User: The target is an iron-sulfur cluster assembly accessory protein from Alphaproteobacteria.

Target sequence: MINLTETASNAIRSSLVEAPDSVQGIRIMVETGGCAGLKYMMALAIEPEAGDAVVEENGFKVFVEENSIPLLKGTKIDFVTSLEESGFTFDNPNAGSKCSCGKSFN

Starting nanobody, numbered sequentially rather than by an antibody scheme: QVKLEESGGGLVQAGGSLRLSCAASGSSFRFDKMGWFRQAPGKEREFVADIYIGVGITYYADSVKGRFTIYRDNYKNTVYLQMNSLKPEDTAVYYCNAWGLLTQRDYWGQGTQVTVSS

A model of the two together, with the target as the first chain:
């Protein structure tokens, strides 16, 4: 299971207001790469891919790529805003280490 | 560091065509939207066209509809702007723009000059 904070959910909803009407939500997966060896990928999505887990949120859907589910289980996704930076953060109990950017883990 | 590199600008006669390219590099994440803005001397930067990369949906400013086409390279982090039937009013610096859901930040290129002579 993935948990979005209310601030993360609001950020996603705001992005969807400007997106094409066919976009139902976002897709999340873990790919190889990044400074720590694995990286989070988030993108706007029209529909789930085969095998995706579908999580219903208030006003949008979250699709989680099937092979990424074990790597993302229990992750809390937040959204932070500062004078210097804004973006999604991932508090992932499955991560051994992560880069300072917070978007790559091992 | 994210880097957007525009190319393809130049001088062209009215009625002519140019193709602009914008290649994105240095990103550890994928962009959801890429596009073009332009700015003529003494004027505000204005929207020209964009494309939602993953879904392929495009939008155009009214002033360029039917003349300009934006499209993506399916194998590269690159977008193109085909500009046909160019008018002197299209003269501007053209800036590539990219936006991604993960950071929710806009990224900008340095711009490429397009000059359309009569």

Model: All structures and binding effects here are predictions; none of these nanobodies has been made or measured.

User: What does I53T do in the nanobody's CDR2?

Model: I53 has no stable contact with the target. Predicted binding is unchanged, so the starting design remains the parent sequence. Threonine makes no lasting contact either, which probably explains the indifference.

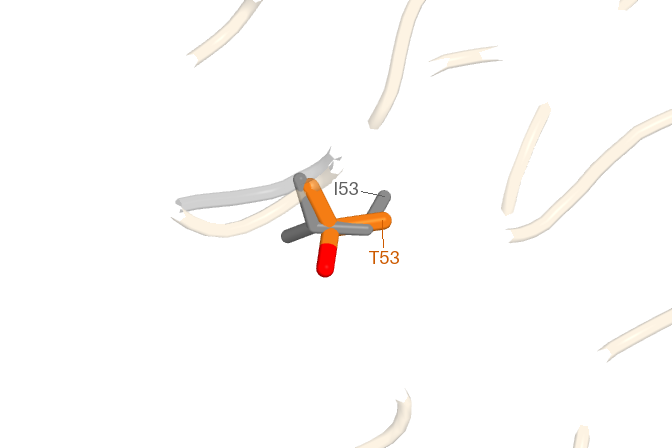
I53T, with the old side chain gray and the new one orange; target residues, blue in other close-ups, are too distant to draw. Only one of the repeated predictions is pictured each time, with dashes for its possible hydrogen bonds; the discussion ignores those that don't recur across predictions.

User: What about I57Y, also in CDR2?

Model: I57 rests against the target's loop residue P20. The change is predicted to impair binding. Tyrosine keeps that contact and also touches and hydrogen-bonds to the target's S22, so the contacts alone do not explain the loss.

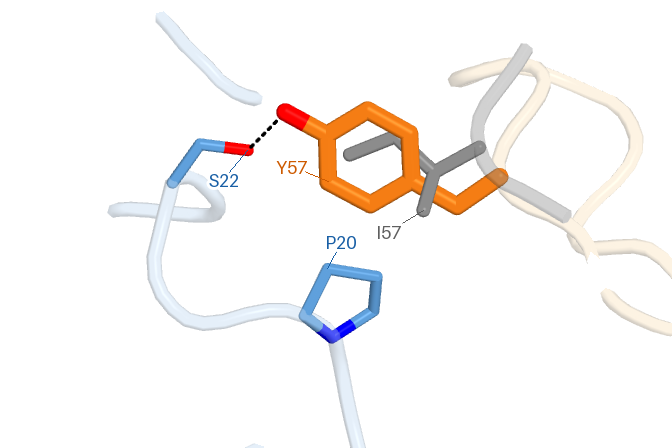
I57Y beside target P20 and S22.

User: And W99E in CDR3?

Model: W99 lies against S15 in a target helix. Predicted binding is sharply reduced, and no reliable binding arrangement emerges. A charged carboxylate is probably a poor substitute for the broad ring covering this spot.

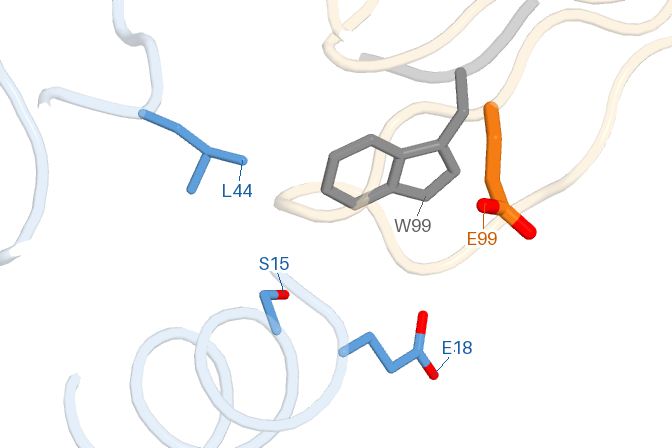
W99E with target S15, E18 and L44.

User: How does R30N fare in CDR1?

Model: R30 forms a salt bridge with the target's E31 and leans on its M41. Predicted binding stays about the same. Asparagine retains only the M41 contact, suggesting that the salt bridge contributes little.

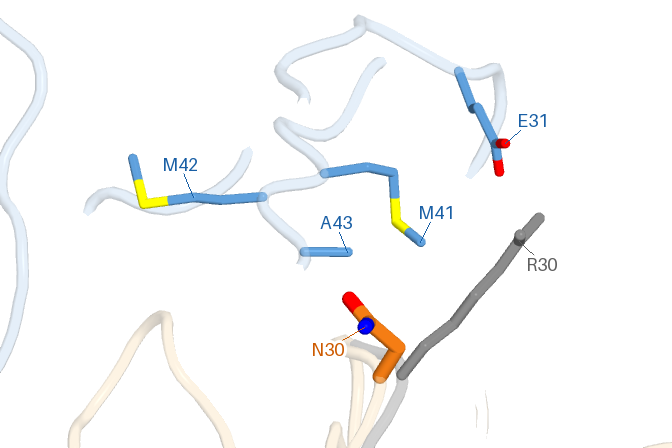
R30N near target E31 and M41.

User: What happens with Y52L in CDR2?

Model: Y52 hydrogen-bonds to the backbone of target E18 and nestles against A19, P20 and L44. Leucine is predicted to impair binding severely. The nanobody cannot be placed with confidence, perhaps because leucine has neither the flat ring nor the hydroxyl.

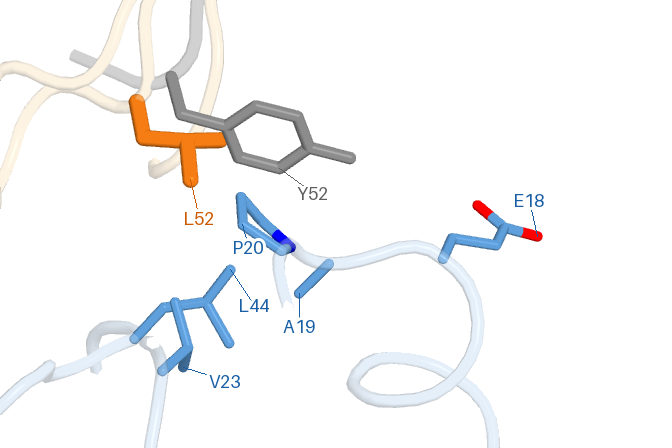
Y52L among target E18, A19, P20 and L44.

User: What does I57W do?

Model: The isoleucine touches target P20. With tryptophan, predicted binding is reduced. The ring reaches the target's P20 and S22, but the nanobody's S28 loses its backbone hydrogen bond to target K39. Extra bulk here may shift the binder.

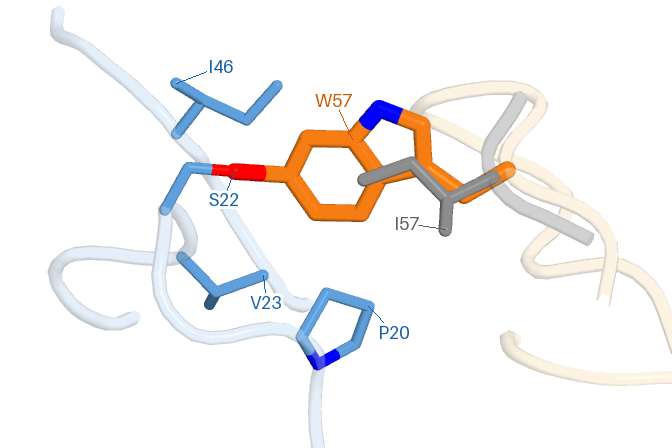
I57W next to target P20 and S22.

User: And W99Y?

Model: This swaps the ring covering target S15 for a smaller one, and it is predicted to impair binding. Tyrosine hydrogen-bonds to S15, but the nanobody's L101 leaves target F88, and its Q104 loses a hydrogen bond to the target's A11 backbone. Tryptophan may help hold CDR3 in position.

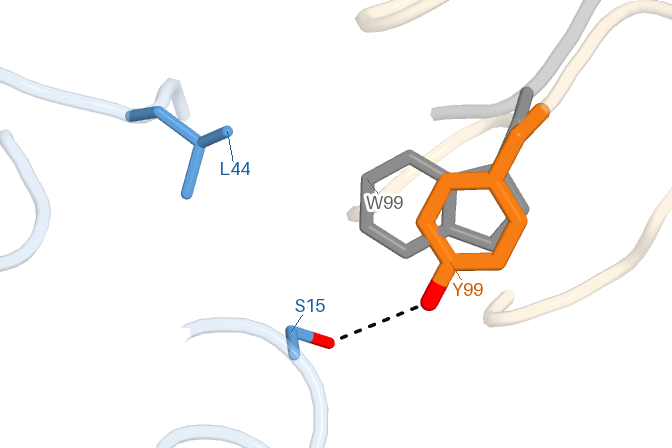
W99Y with target S15 and L44.

User: What about D32E in CDR1?

Model: D32 touches target L44 and hydrogen-bonds to its backbone. Predicted binding is essentially unchanged. Glutamate keeps both interactions and reaches target A43, while the nanobody's T103 gains a backbone hydrogen bond to target S86. However, binder S28 loses its bond to target K39, and binder L101 parts from target I26 and F88. Gains and losses may cancel.

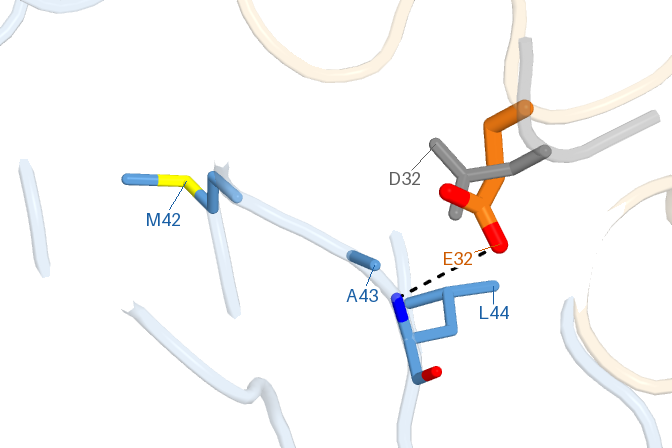
D32E alongside target A43 and L44.

User: How does V55T turn out in CDR2?

Model: V55 sits against the target's I46. Predicted binding is reduced. Threonine still meets I46, but the nanobody's Y59 loses touch with target P20. Since the side chains are similar in shape, the hydroxyl probably suits this nonpolar patch less well.

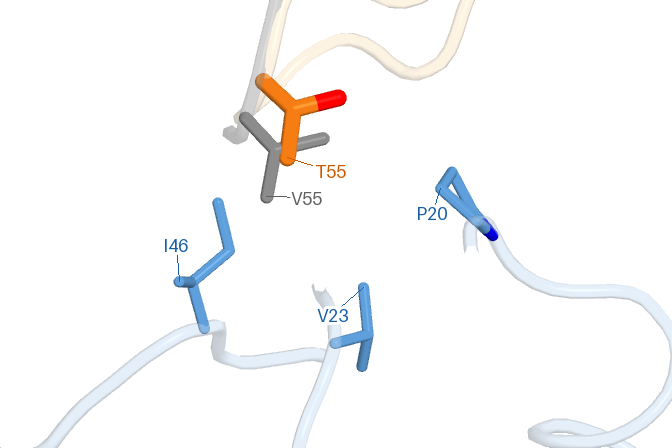
V55T near target P20 and I46.

User: What does S28Y do in CDR1?

Model: S28 hydrogen-bonds through its backbone to target K39. The change leaves predicted binding much as it was. Tyrosine keeps the bond, as one might expect of an interaction that needs no particular side chain.

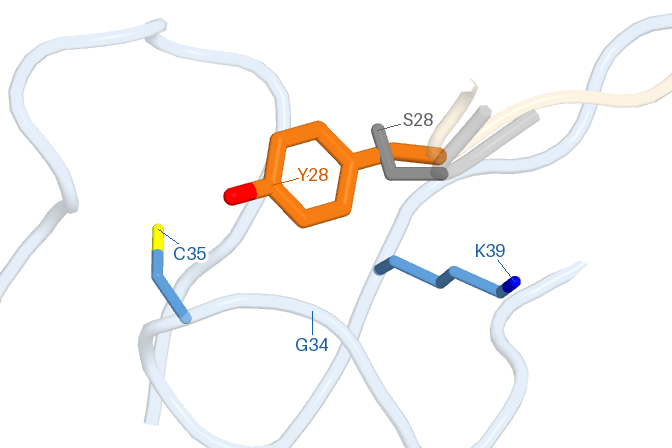
S28Y with target G34, C35 and K39.

User: And L101G in CDR3?

Model: L101 fits among the target's I26, M42, A43, L44 and F88. Predicted binding is greatly reduced, with no dependable model of the complex. Glycine presumably leaves this hydrophobic pocket empty and may also loosen the loop.

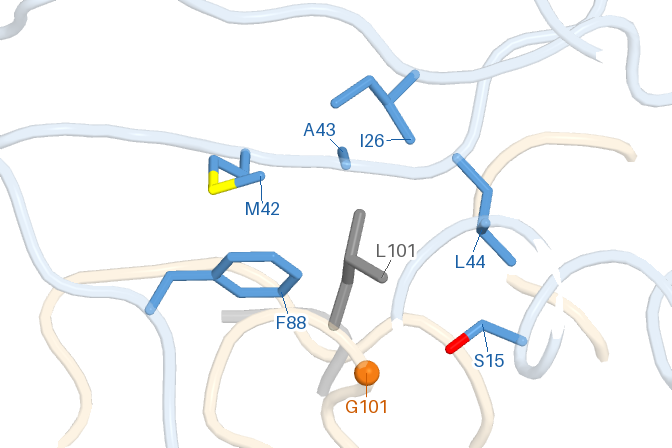
L101G laid onto the parent's pose, amid target I26, M42, L44 and F88.

User: What happens with I57E?

Model: I57 still rests on target P20. Glutamate is predicted to improve binding, and I57E enters the parent sequence. It keeps the P20 contact and hydrogen-bonds to target S22, while the nanobody's V55 now reaches P20 too. Tyrosine also bonded to S22, so a likelier explanation is that a slender, flexible side chain lets CDR2 settle closer.

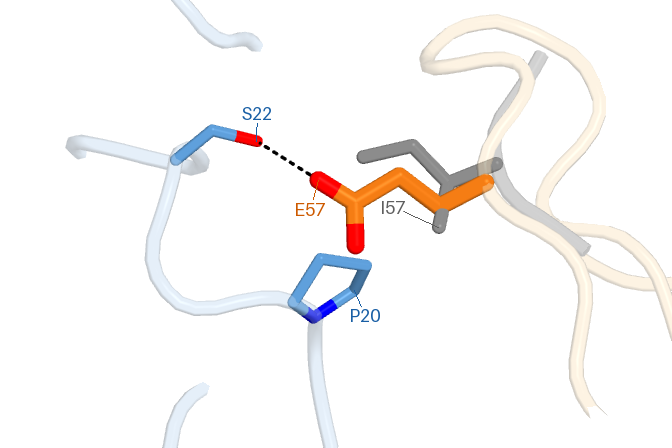
I57E beside target P20 and S22.

User: How about Y52R?

Model: Y52 bonds to the target's E18 backbone and contacts A19, P20 and L44. Arginine is predicted to impair binding drastically, leaving the nanobody's placement uncertain. It can donate hydrogen bonds, but its charge and flexibility probably fit this largely nonpolar niche badly.

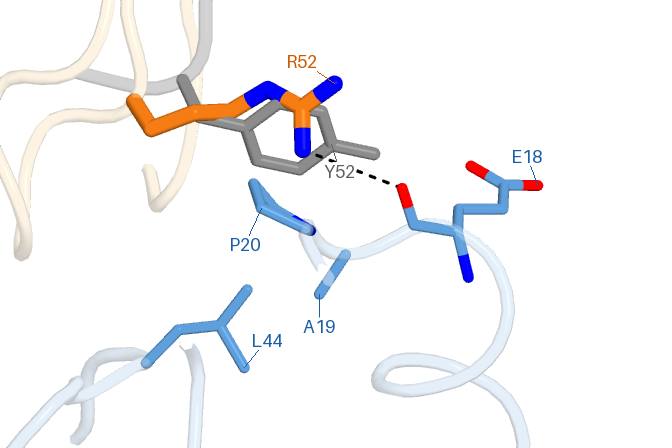
Y52R with target E18, A19, P20 and L44.

User: What does Q104G do in CDR3?

Model: Q104 hydrogen-bonds to target S15 and lies against F79 and F88. Predicted binding is improved, so the parent sequence now carries I57E+Q104G. Glycine merely grazes target G87, but the nanobody's R105 gains a contact with target S86. Glutamine may have crowded the site despite its interactions.

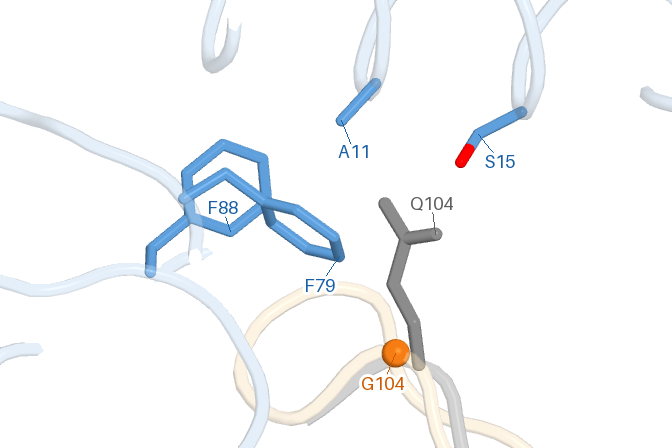
Q104G near target S15, F79 and F88.

User: And Y52P?

Model: This removes the tyrosine that spans target E18, A19, P20 and L44. Predicted binding falls steeply, and no convincing complex forms in the model. Proline is likely too short to bridge those residues and may distort CDR2.

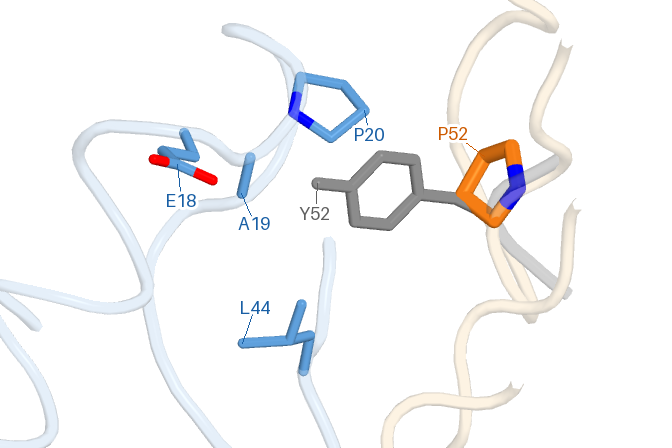
Y52P laid onto the parent's pose, by target E18, A19, P20 and L44.

User: What about Y52K?

Model: Lysine replaces the same ring and its hydrogen bond to the target's E18 backbone. It is predicted to impair binding heavily, with no trustworthy placement. Like the other replacements, it cannot offer a rigid aromatic face tipped with a hydroxyl, which may be what this niche requires.

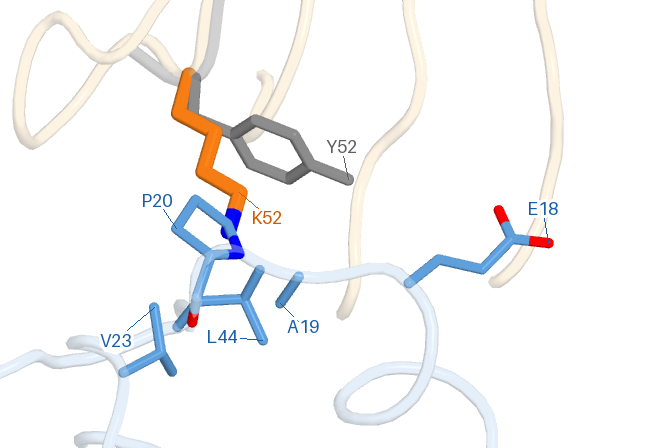
Y52K laid onto the parent's pose, near target E18, P20 and L44.

User: How does E57Y fare?

Model: In the current parent sequence, E57 touches target P20, though its bond to S22 no longer appears. Predicted binding is reduced, so glutamate stays. Tyrosine still meets P20, but the nanobody's V55 no longer does, consistent with a bulky ring holding CDR2 away.

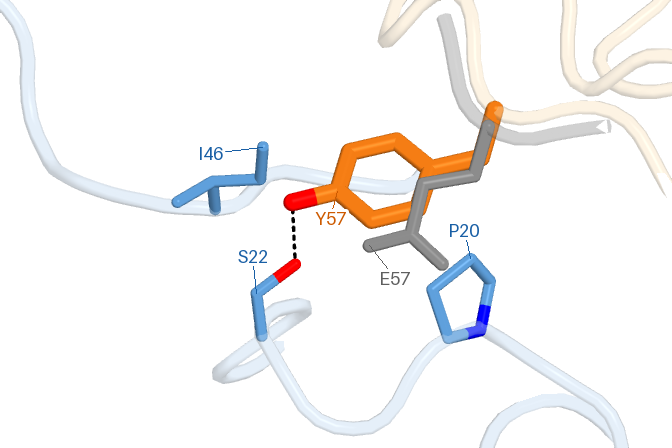
E57Y with target P20, S22 and I46.

User: What does F29I do in CDR1?

Model: F29 only brushes the target's M41. Predicted binding holds steady, and the change is not kept. Isoleucine has no persistent target contact, and neighboring S28 trades its backbone hydrogen bond with target K39 for a side-chain one. Position 29 seems peripheral.

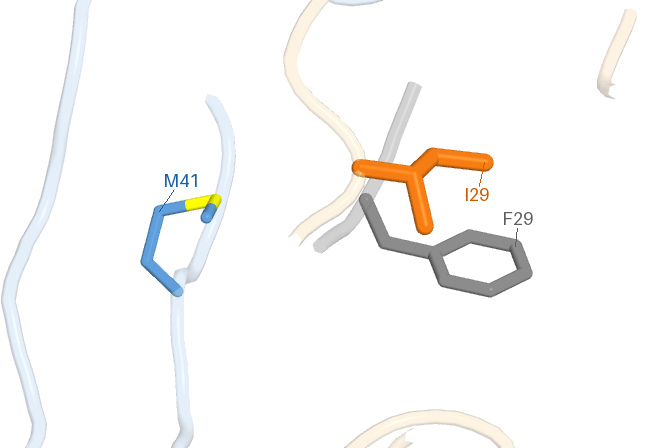
F29I near target M41.

User: And G104S?

Model: G104 makes only glancing contact with target G87. Serine is predicted to improve binding and joins the parent sequence. It rests against target F79, probably recovering some packing without the bulk of glutamine.

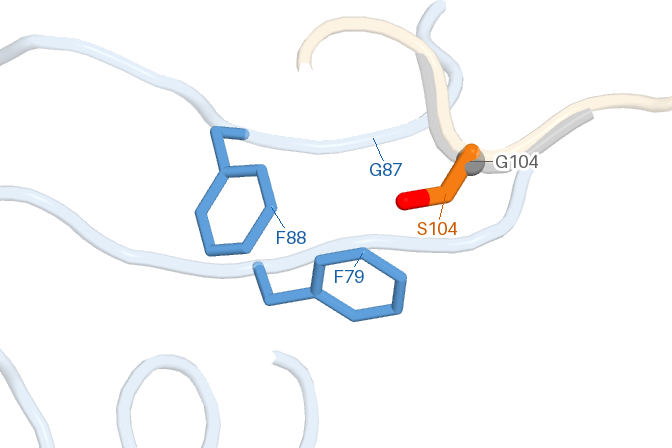
G104S with target F79, G87 and F88.

User: Which design comes out best overall?

Model: The nanobody with I57E+Q104S. Its predicted binding is greatly improved over the start, and its interface is modelled with confidence.

Final sequence: QVKLEESGGGLVQAGGSLRLSCAASGSSFRFDKMGWFRQAPGKEREFVADIYIGVGETYYADSVKGRFTIYRDNYKNTVYLQMNSLKPEDTAVYYCNAWGLLTSRDYWGQGTQVTVSS

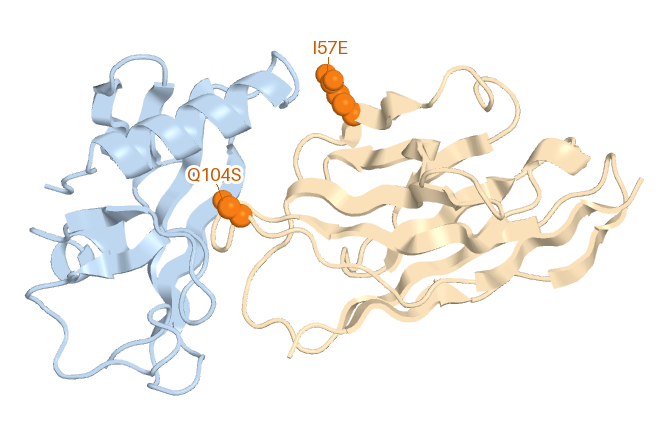
The final complex, with the target pale blue, the nanobody pale orange and the changed side chains as orange spheres.

User: What does this target want from a binder?

Model: The predictions favor hydrophobic and aromatic anchors in CDR3 and CDR2. Binder L101 fills the pocket of target I26, M42, A43 and F88, while W99 covers target S15, where even tyrosine falls short. Y52 packs against target A19, P20 and L44 and bonds to the E18 backbone; no replacement tried is tolerated. Binder L102 contacts target M42, F90 and K103, and it and T103 make backbone hydrogen bonds along target S86 to F88, though neither position is varied.

Around these anchors, the models prefer nonpolar valine at binder position 55 against target I46, flexible glutamate at 57 beside target P20, and small serine at 104 against target F79. Binder positions 28, 29, 30, 32 and 53 accept the single substitutions tried, without predicted gain.

The predictions argue against shrinking the anchors, putting charge at 52 or 99, adding a hydroxyl at 55, or placing large rings at 57. An extra hydrogen bond is no guarantee of better predicted binding, especially when neighboring residues lose their packing.